Scientist: The target is a response regulator receiver protein from Cyanophyceae.

Target sequence: MSSYTNRCILVIDDEPDLCSIVKFTLERLKSWKILTAESAQAGLMQAETQQPDVILLDLSLYGEDRLTMLQSLKTNPTTQSIPVILFTATDPSDDSLGFDPSEFVGVILKPFNVLQLGEQIIEQLGW

Starting minibinder: MSKAERFARTFERGGMYIPENAEEEREQAEVYKEFFMEELGLSEEEAAREAEELIRLLREIRRRRNQ

Folding the sequences together gives this model.
């Protein structure tokens, strides 16, 4: 049985229906505050202004912008301490993808179980 | 089918599991309903409404992917 406290999660994903599902399930199952951003620029802005406890960063099919986004989060003093979980269909441990493993704390691969997403987040962050 | 087997089946059907037809939608809705009753203490009717809303969101994703 997982233990958790009220948390704020920022989801950065340009698919609005996915954002709606994540918001629907986590708010109901965990009572977390879920913020969503559908672009890299909106995501960086919200990370700075809202200071979420974790960022779920979807890297599916955004090309080179995904590396830039992650690097931007980790080079900005205002956001660099916010843990990032990658939320992606592609295993970032594949060296050909160019991800620096020090820039994220975990990975949630797609496919994922919508009912267990909160538990996966808790496990990866130690909450 | 046990609760754990239902969750594993939902996971294995490909990510954010998108039911492909009405039979899969009904099966998935039952898994969600049972989960909402157990985890949130909802009545059967409340849990069914929440489960159907989640299915509706998943169906909309399928619709958009097929465009």
């Amino acid at each position: 049985m997982s233990s958790y406290t009220n948390r704020c999660i920022l989801v950065i994903d340009d698919e609005p229906d996915l954002c709606s599902i994540v918001k629907f399930t986590l708010e109901r199952l965990k009572s977390w505050k879920i913020l969503t951003a559908e672009s890299a620029q909106a995501g960086l802005m919200q990370a700075e202004t809202q200071q979420p406890d974790v960022i779920l960063l979807d890297l599916s099919l955004y090309g080179e912008d995904r590396l830039t986004m992650l690097q931007s989060l980790k080079t900005n003093p205002t956001t660099q301490s916010i843990p990032v979980i990658l939320f992606t269909a592609t295993d970032p441990s594949d060296d050909s993808l160019g991800f620096d493993p020090s820039e994220f704390v975990g990975v949630i691969l797609k496919p994922f179980n919508v009912l267990q997403l909160g538990e996966q987040i808790i496990e990866q962050l130690g909450w | 089918m046990s609760k754990a087997e239902r969750f594993a089946r939902t996971f294995e059907r490909g990510g954010m599991y998108i039911p492909e037809n009405a039979e899969e939608e009904r099966e998935q809705a039952e898994v969600y309903k049972e989960f909402f009753m157990e985890e949130l203490g909802l009545s059967e009717e409340e849990a069914a409404r929440e489960a159907e809303e989640l299915i509706r969101l998943l169906r909309e994703i399928r619709r958009r992917r097929n465009q």

Colleague: All structures and outcomes here come from computational predictions of the binding interface, not from measurements.

Scientist: In the binder's third helix, L57 lies against the target's S20, I21 and F24. What does L57M do?

Colleague: Predicted affinity stays about level, so the starting design remains the current lead. Methionine reaches the same target residues, which suggests that a flexible hydrophobic side chain of similar size can stand in for leucine.

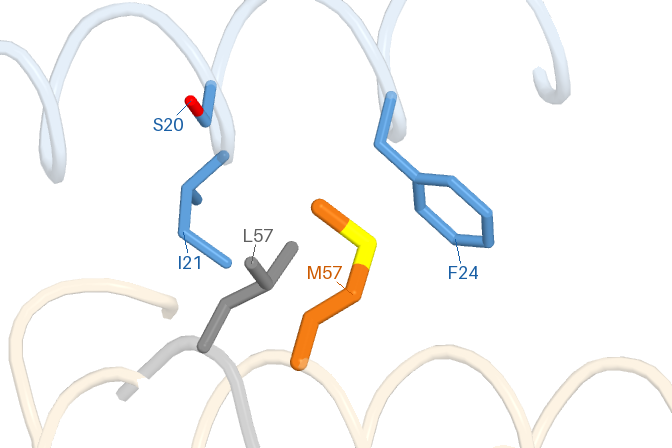
L57M beside target S20, I21 and F24, with the old side chain gray, the new one orange and target residues blue. The close-ups each come from a single predicted structure, whose polar contacts are dashed; the description keeps to bonds found in a majority of the models.

Scientist: Binder Y32, in helix 2, rests on target L115. How does Y32R fare?

Colleague: It ranks lower, and the binder can no longer be placed reliably on the target. A charged arginine is probably a poorer partner for leucine than an aromatic ring is.

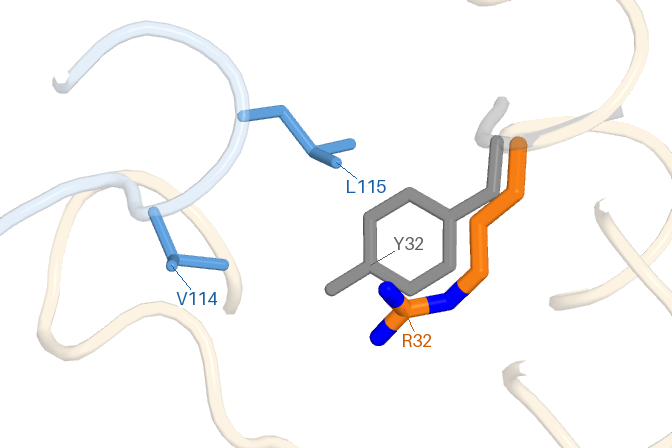
Y32R with target V114 and L115.

Scientist: What about L54V in helix 3, where the binder's leucine meets target I21 and F24?

Colleague: The ranking hardly moves. Valine makes no consistent contact and the binder settles in a different position, so the tie does not show that valine fills leucine's role.

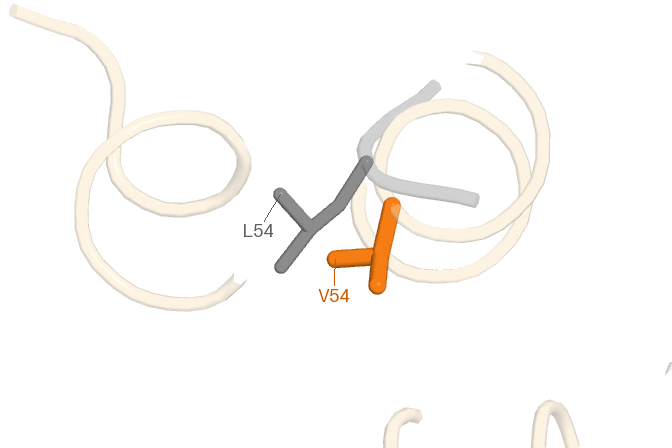
L54V, with the old binder superimposed on the new pose.

Scientist: Binder F7, in helix 1, has no consistent contact with the target. Does F7W change anything?

Colleague: It is expected to make little difference. The larger ring also finds no lasting partner on the target.

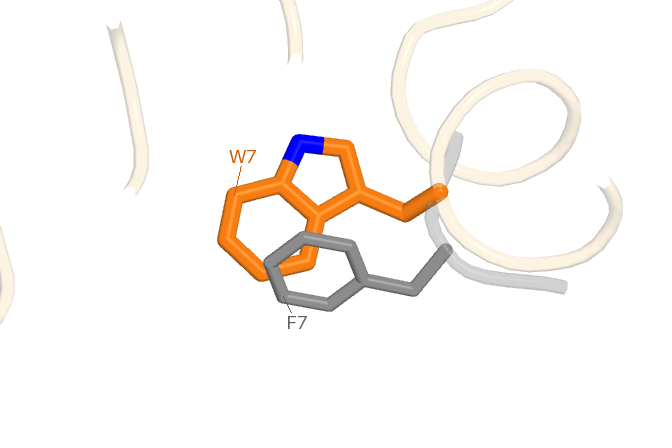
F7W, with the old binder superimposed on the new pose.

Scientist: The next variant combines F35L and L57Q. Binder F35, in helix 2, touches target L29 and L115, while binder L57 covers target S20, I21 and F24.

Colleague: Together they are expected to reduce affinity, and no dependable binding arrangement emerges. One mutation removes a ring and the other puts a polar amide by a largely hydrophobic patch, so either or both could be responsible.

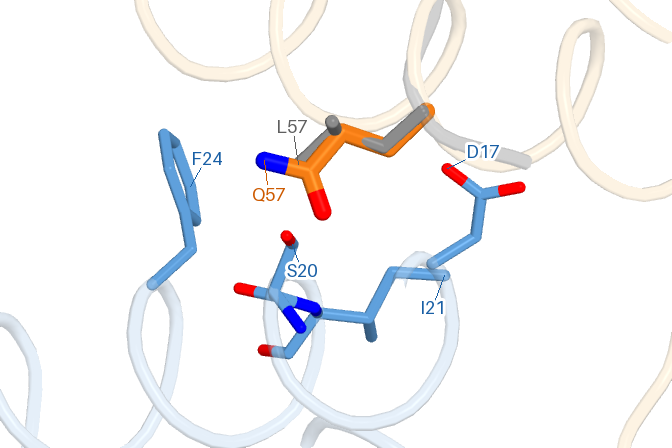
L57Q, overlaid on the earlier pose, with target D17, S20, I21 and F24.

Scientist: Binder I61, in helix 3, sits against target D17 and I21. What happens with I61E?

Colleague: Predicted affinity decreases, and the binder's placement becomes uncertain. Glutamate would bring a negative charge near the target's D17 and take hydrophobic cover from its I21, both plausible costs.

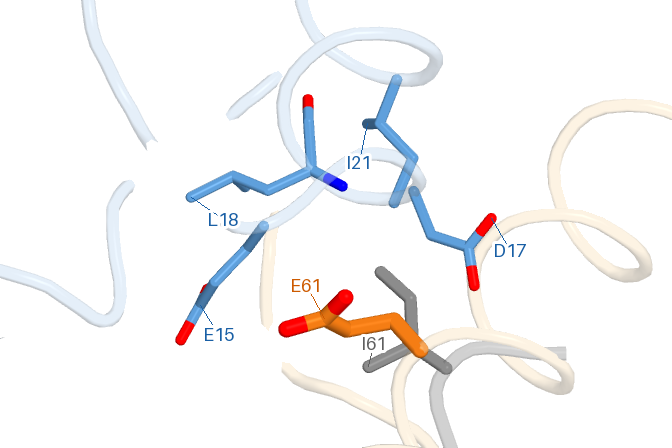
I61E with target E15, D17, L18 and I21.

Scientist: Back at binder L54, next to target I21 and F24, how does L54I do?

Colleague: That is a predicted loss, with no trustworthy pose to inspect. Branching close to the backbone might seem the cause, but valine shares that feature and ranks level, in a different pose, so the reason stays unclear.

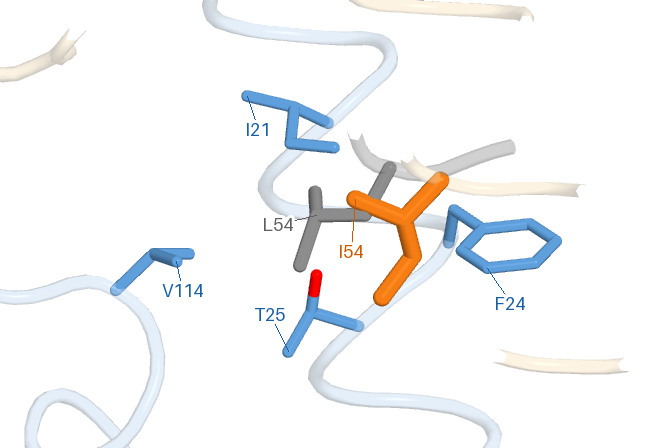
L54I with target I21, F24, T25 and V114.

Scientist: Binder R65, in helix 3, only grazes target E15. And R65G?

Colleague: It ranks alongside the current lead. Glycine has no consistent target contact, and such a light touch apparently contributes little in this design.

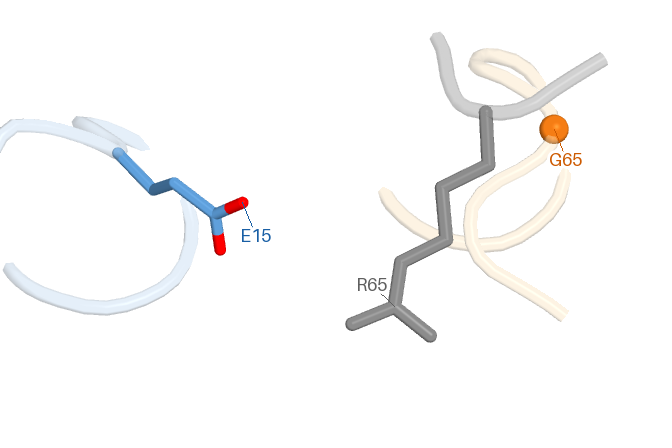
R65G with target E15.

Scientist: Now F11L comes with E60P. Binder F11, in helix 1, brushes target N113, and binder E60, in helix 3, has no regular partner on the target.

Colleague: Predicted affinity is essentially unchanged, and neither mutation is kept. L11 forms a backbone hydrogen bond to target N113 and leans on target L115, while P60 meets target D17. Proline's tendency to disturb helices might offset the added contacts, but the two effects cannot be separated.

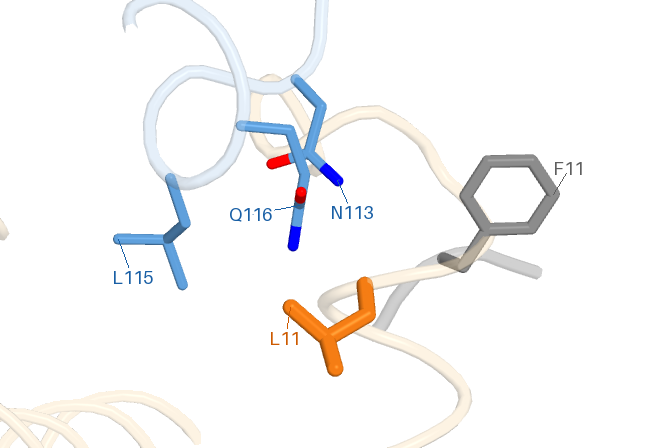
F11L, with the old binder overlaid on the new pose, near target N113, L115 and Q116.

Scientist: What does F7V do, given that the binder's phenylalanine has no steady hold on the target?

Colleague: There is no clear predicted gain or loss. Valine does not engage the target either, although binder F11 picks up a contact with target Q116.

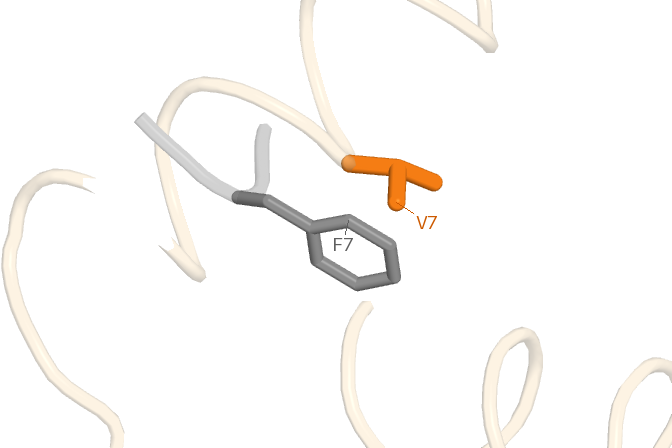
F7V, with the old binder superimposed on the new pose.

Scientist: And F7A, which trims that same unengaged side chain to a methyl group?

Colleague: Again the rank is about the same, with no consistent contact. Tryptophan, valine and alanine are all tolerated, so size here seems unimportant in the starting design.

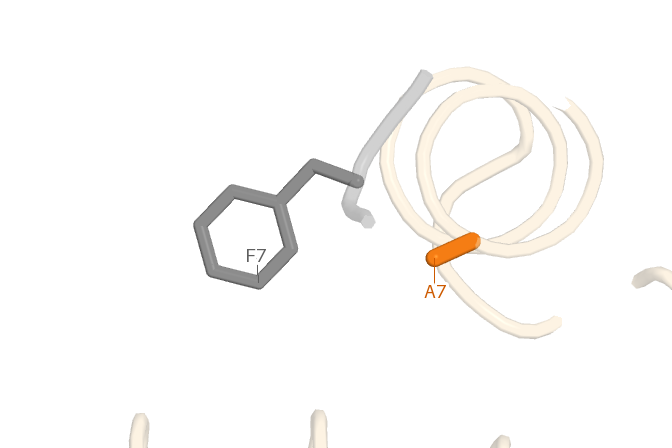
F7A, with the old binder superimposed on the new pose.

Scientist: Returning to binder I61, against target D17 and I21, what comes of I61L?

Colleague: Predicted affinity increases by a large margin, and this variant becomes the current lead. Leucine keeps the same partners, while binder F11 gains contact with target Q116 and binder E50 with target F24. Leucine branches farther from the backbone and generally suits helices better, so it may help the whole binder seat itself.

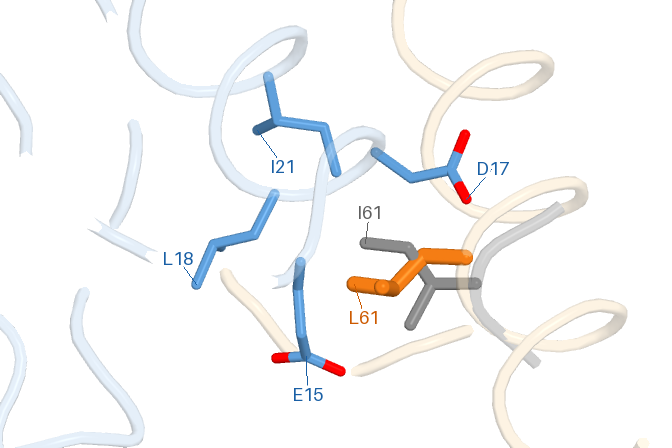
I61L with target E15, D17, L18 and I21.

Scientist: In this lead, binder E60 lies close to target D17, which is also negative. How does E60A compare?

Colleague: It is expected to enhance affinity and joins I61L in the current lead. Alanine only skims target D17, so the benefit probably comes from relieving charge repulsion with a residue that favors helices. E60P also removes the charge, but with a helix-disrupting residue, a second mutation and a different background.

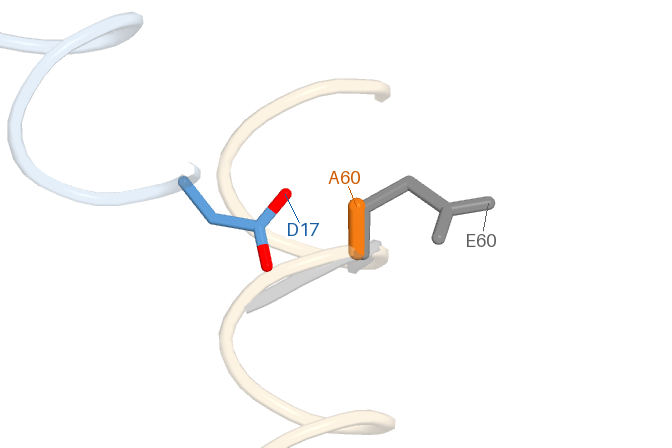
E60A with target D17.

Scientist: Binder F35 nestles against target L29 and L115. What does adding a hydroxyl through F35Y do?

Colleague: The ranking holds steady, and phenylalanine stays. Tyrosine reaches the same leucines, suggesting that the ring does the work and the hydroxyl adds little.

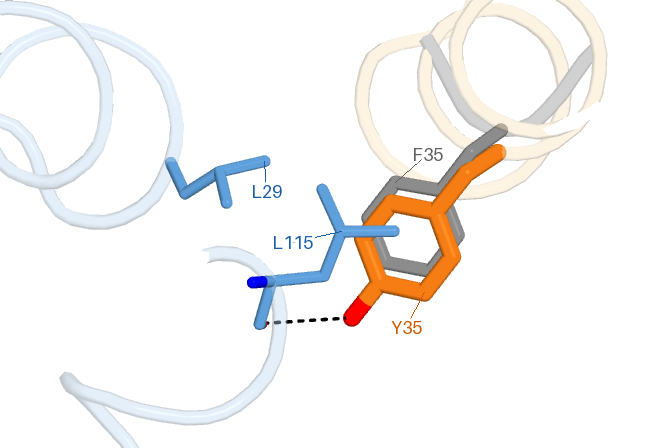
F35Y with target L29 and L115.

Scientist: Another variant pairs F11L with Y32I. In the current lead, binder F11 contacts target N113 and Q116, and binder Y32 contacts target V114 and L115.

Colleague: The pair is expected to hurt. The binder shifts, with L11 now against target L18 and I21, and I32 just reaching target I21. Losing both rings may loosen its hold on the target's N113 to Q116 stretch, though neither mutation can be blamed alone.

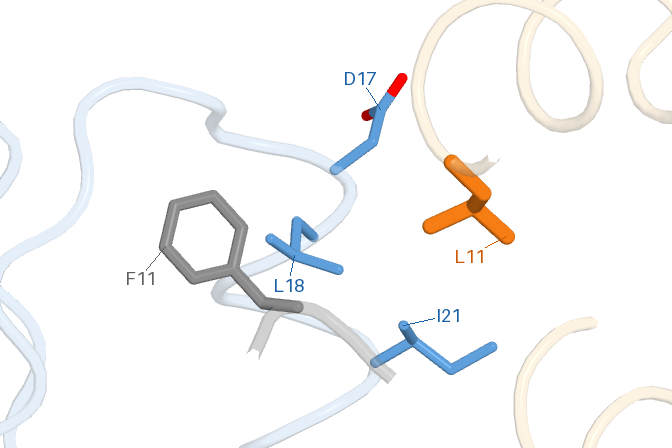
F11L, with the old binder overlaid on the new pose, near target D17, L18 and I21.

Scientist: What about F11Q with L58Y? Binder F11 lies on target N113 and Q116, and binder L58, in helix 3, on target I21.

Colleague: This variant ranks higher, and both mutations enter the current lead. Q11 keeps the contact with target N113, while Y58 spans target I21 and V114. Binder F7 also reaches target N113, and binder L54 loses touch with target T25. The longer tyrosine may bridge two hydrophobic patches, and glutamine may suit the polar asparagine, but the credit belongs to the pair.

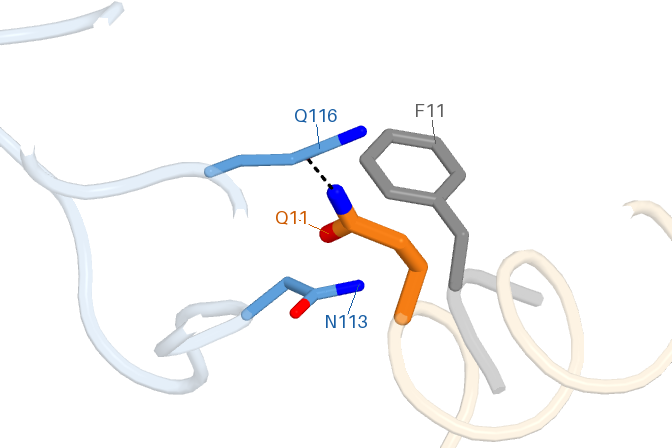
F11Q with target N113 and Q116.

Scientist: Binder Y32 now rests on target L115. What if Y32F removes its hydroxyl?

Colleague: Little change in affinity is predicted, so tyrosine remains. Phenylalanine touches target V114 and L115, binder M16 gains a backbone-to-backbone hydrogen bond with target F112, and binder L54 meets target I21. Meanwhile, binder F7 and Q11 both lose target N113, so the changes may cancel.

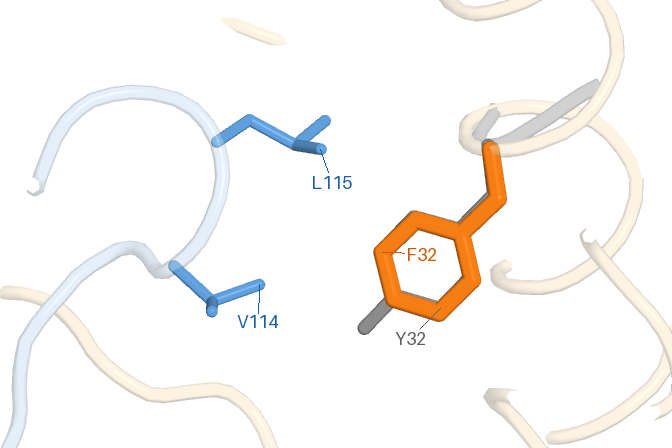
Y32F with target V114 and L115.

Scientist: Binder Q11 sits against target N113. How does Q11L turn out?

Colleague: It brings a large predicted loss, so glutamine stays. No reliable pose remains to explain it. A polar amide may suit this spot once binder Y58 is present, but leucine is tolerated in the earlier variant with E60P, so the penalty seems to depend on the surrounding design.

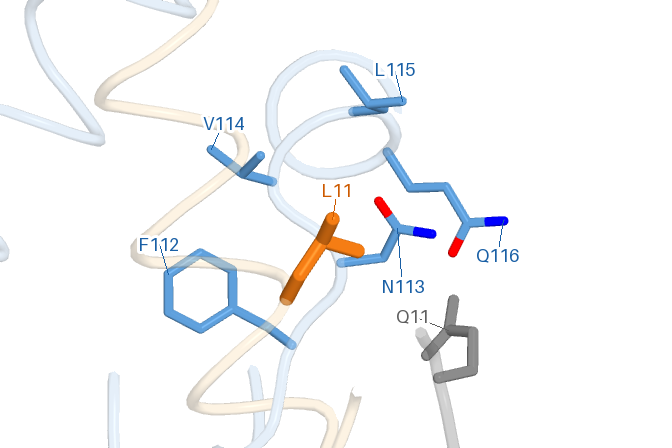
Q11L, overlaid on the earlier pose, with target F112, N113, V114, L115 and Q116.

Scientist: Which design comes out best overall?

Colleague: The one carrying F11Q, L58Y, E60A and I61L, which ranks far higher than the start.

Final sequence: MSKAERFARTQERGGMYIPENAEEEREQAEVYKEFFMEELGLSEEEAAREAEELIRLYRALRRRRNQ

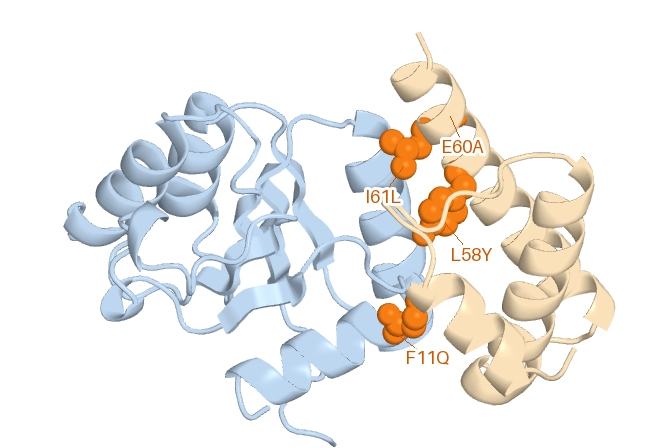
The final complex, with the target pale blue, the binder pale orange and the side chains changed by F11Q, L58Y, E60A and I61L as orange spheres.

Scientist: So what does this target want from a binder?

Colleague: The predictions favor hydrophobic side chains along the target helix bearing I21 and F24, supplied by binder L54, L57, Y58 and L61. Shape counts: leucine outranks isoleucine at both 54 and 61, while 57 also accepts methionine. From helix 2, binder Y32, F35, F36 and L40 cover the patch formed by target L29 and L115, and either phenylalanine or tyrosine serves at 32 and 35. Glutamine at binder position 11, beside target N113, is favored together with tyrosine at 58.

Around that core, the binder's loop residue M16 meets target L18 and F112, and its neighbor Y17 meets target P111. Binder E50, R64 and R65 form modelled salt bridges with target R28, D17 and E15 respectively, although R65 is dispensable in the starting design.

The predictions disfavor negative charge near target D17, at binder position 60 or 61, and leucine at 11 in the final design. Variants that give up the aromatic ring at 32 or 35 also rank lower, including the one with a polar residue at 57, though among those mutations only Y32R appears on its own.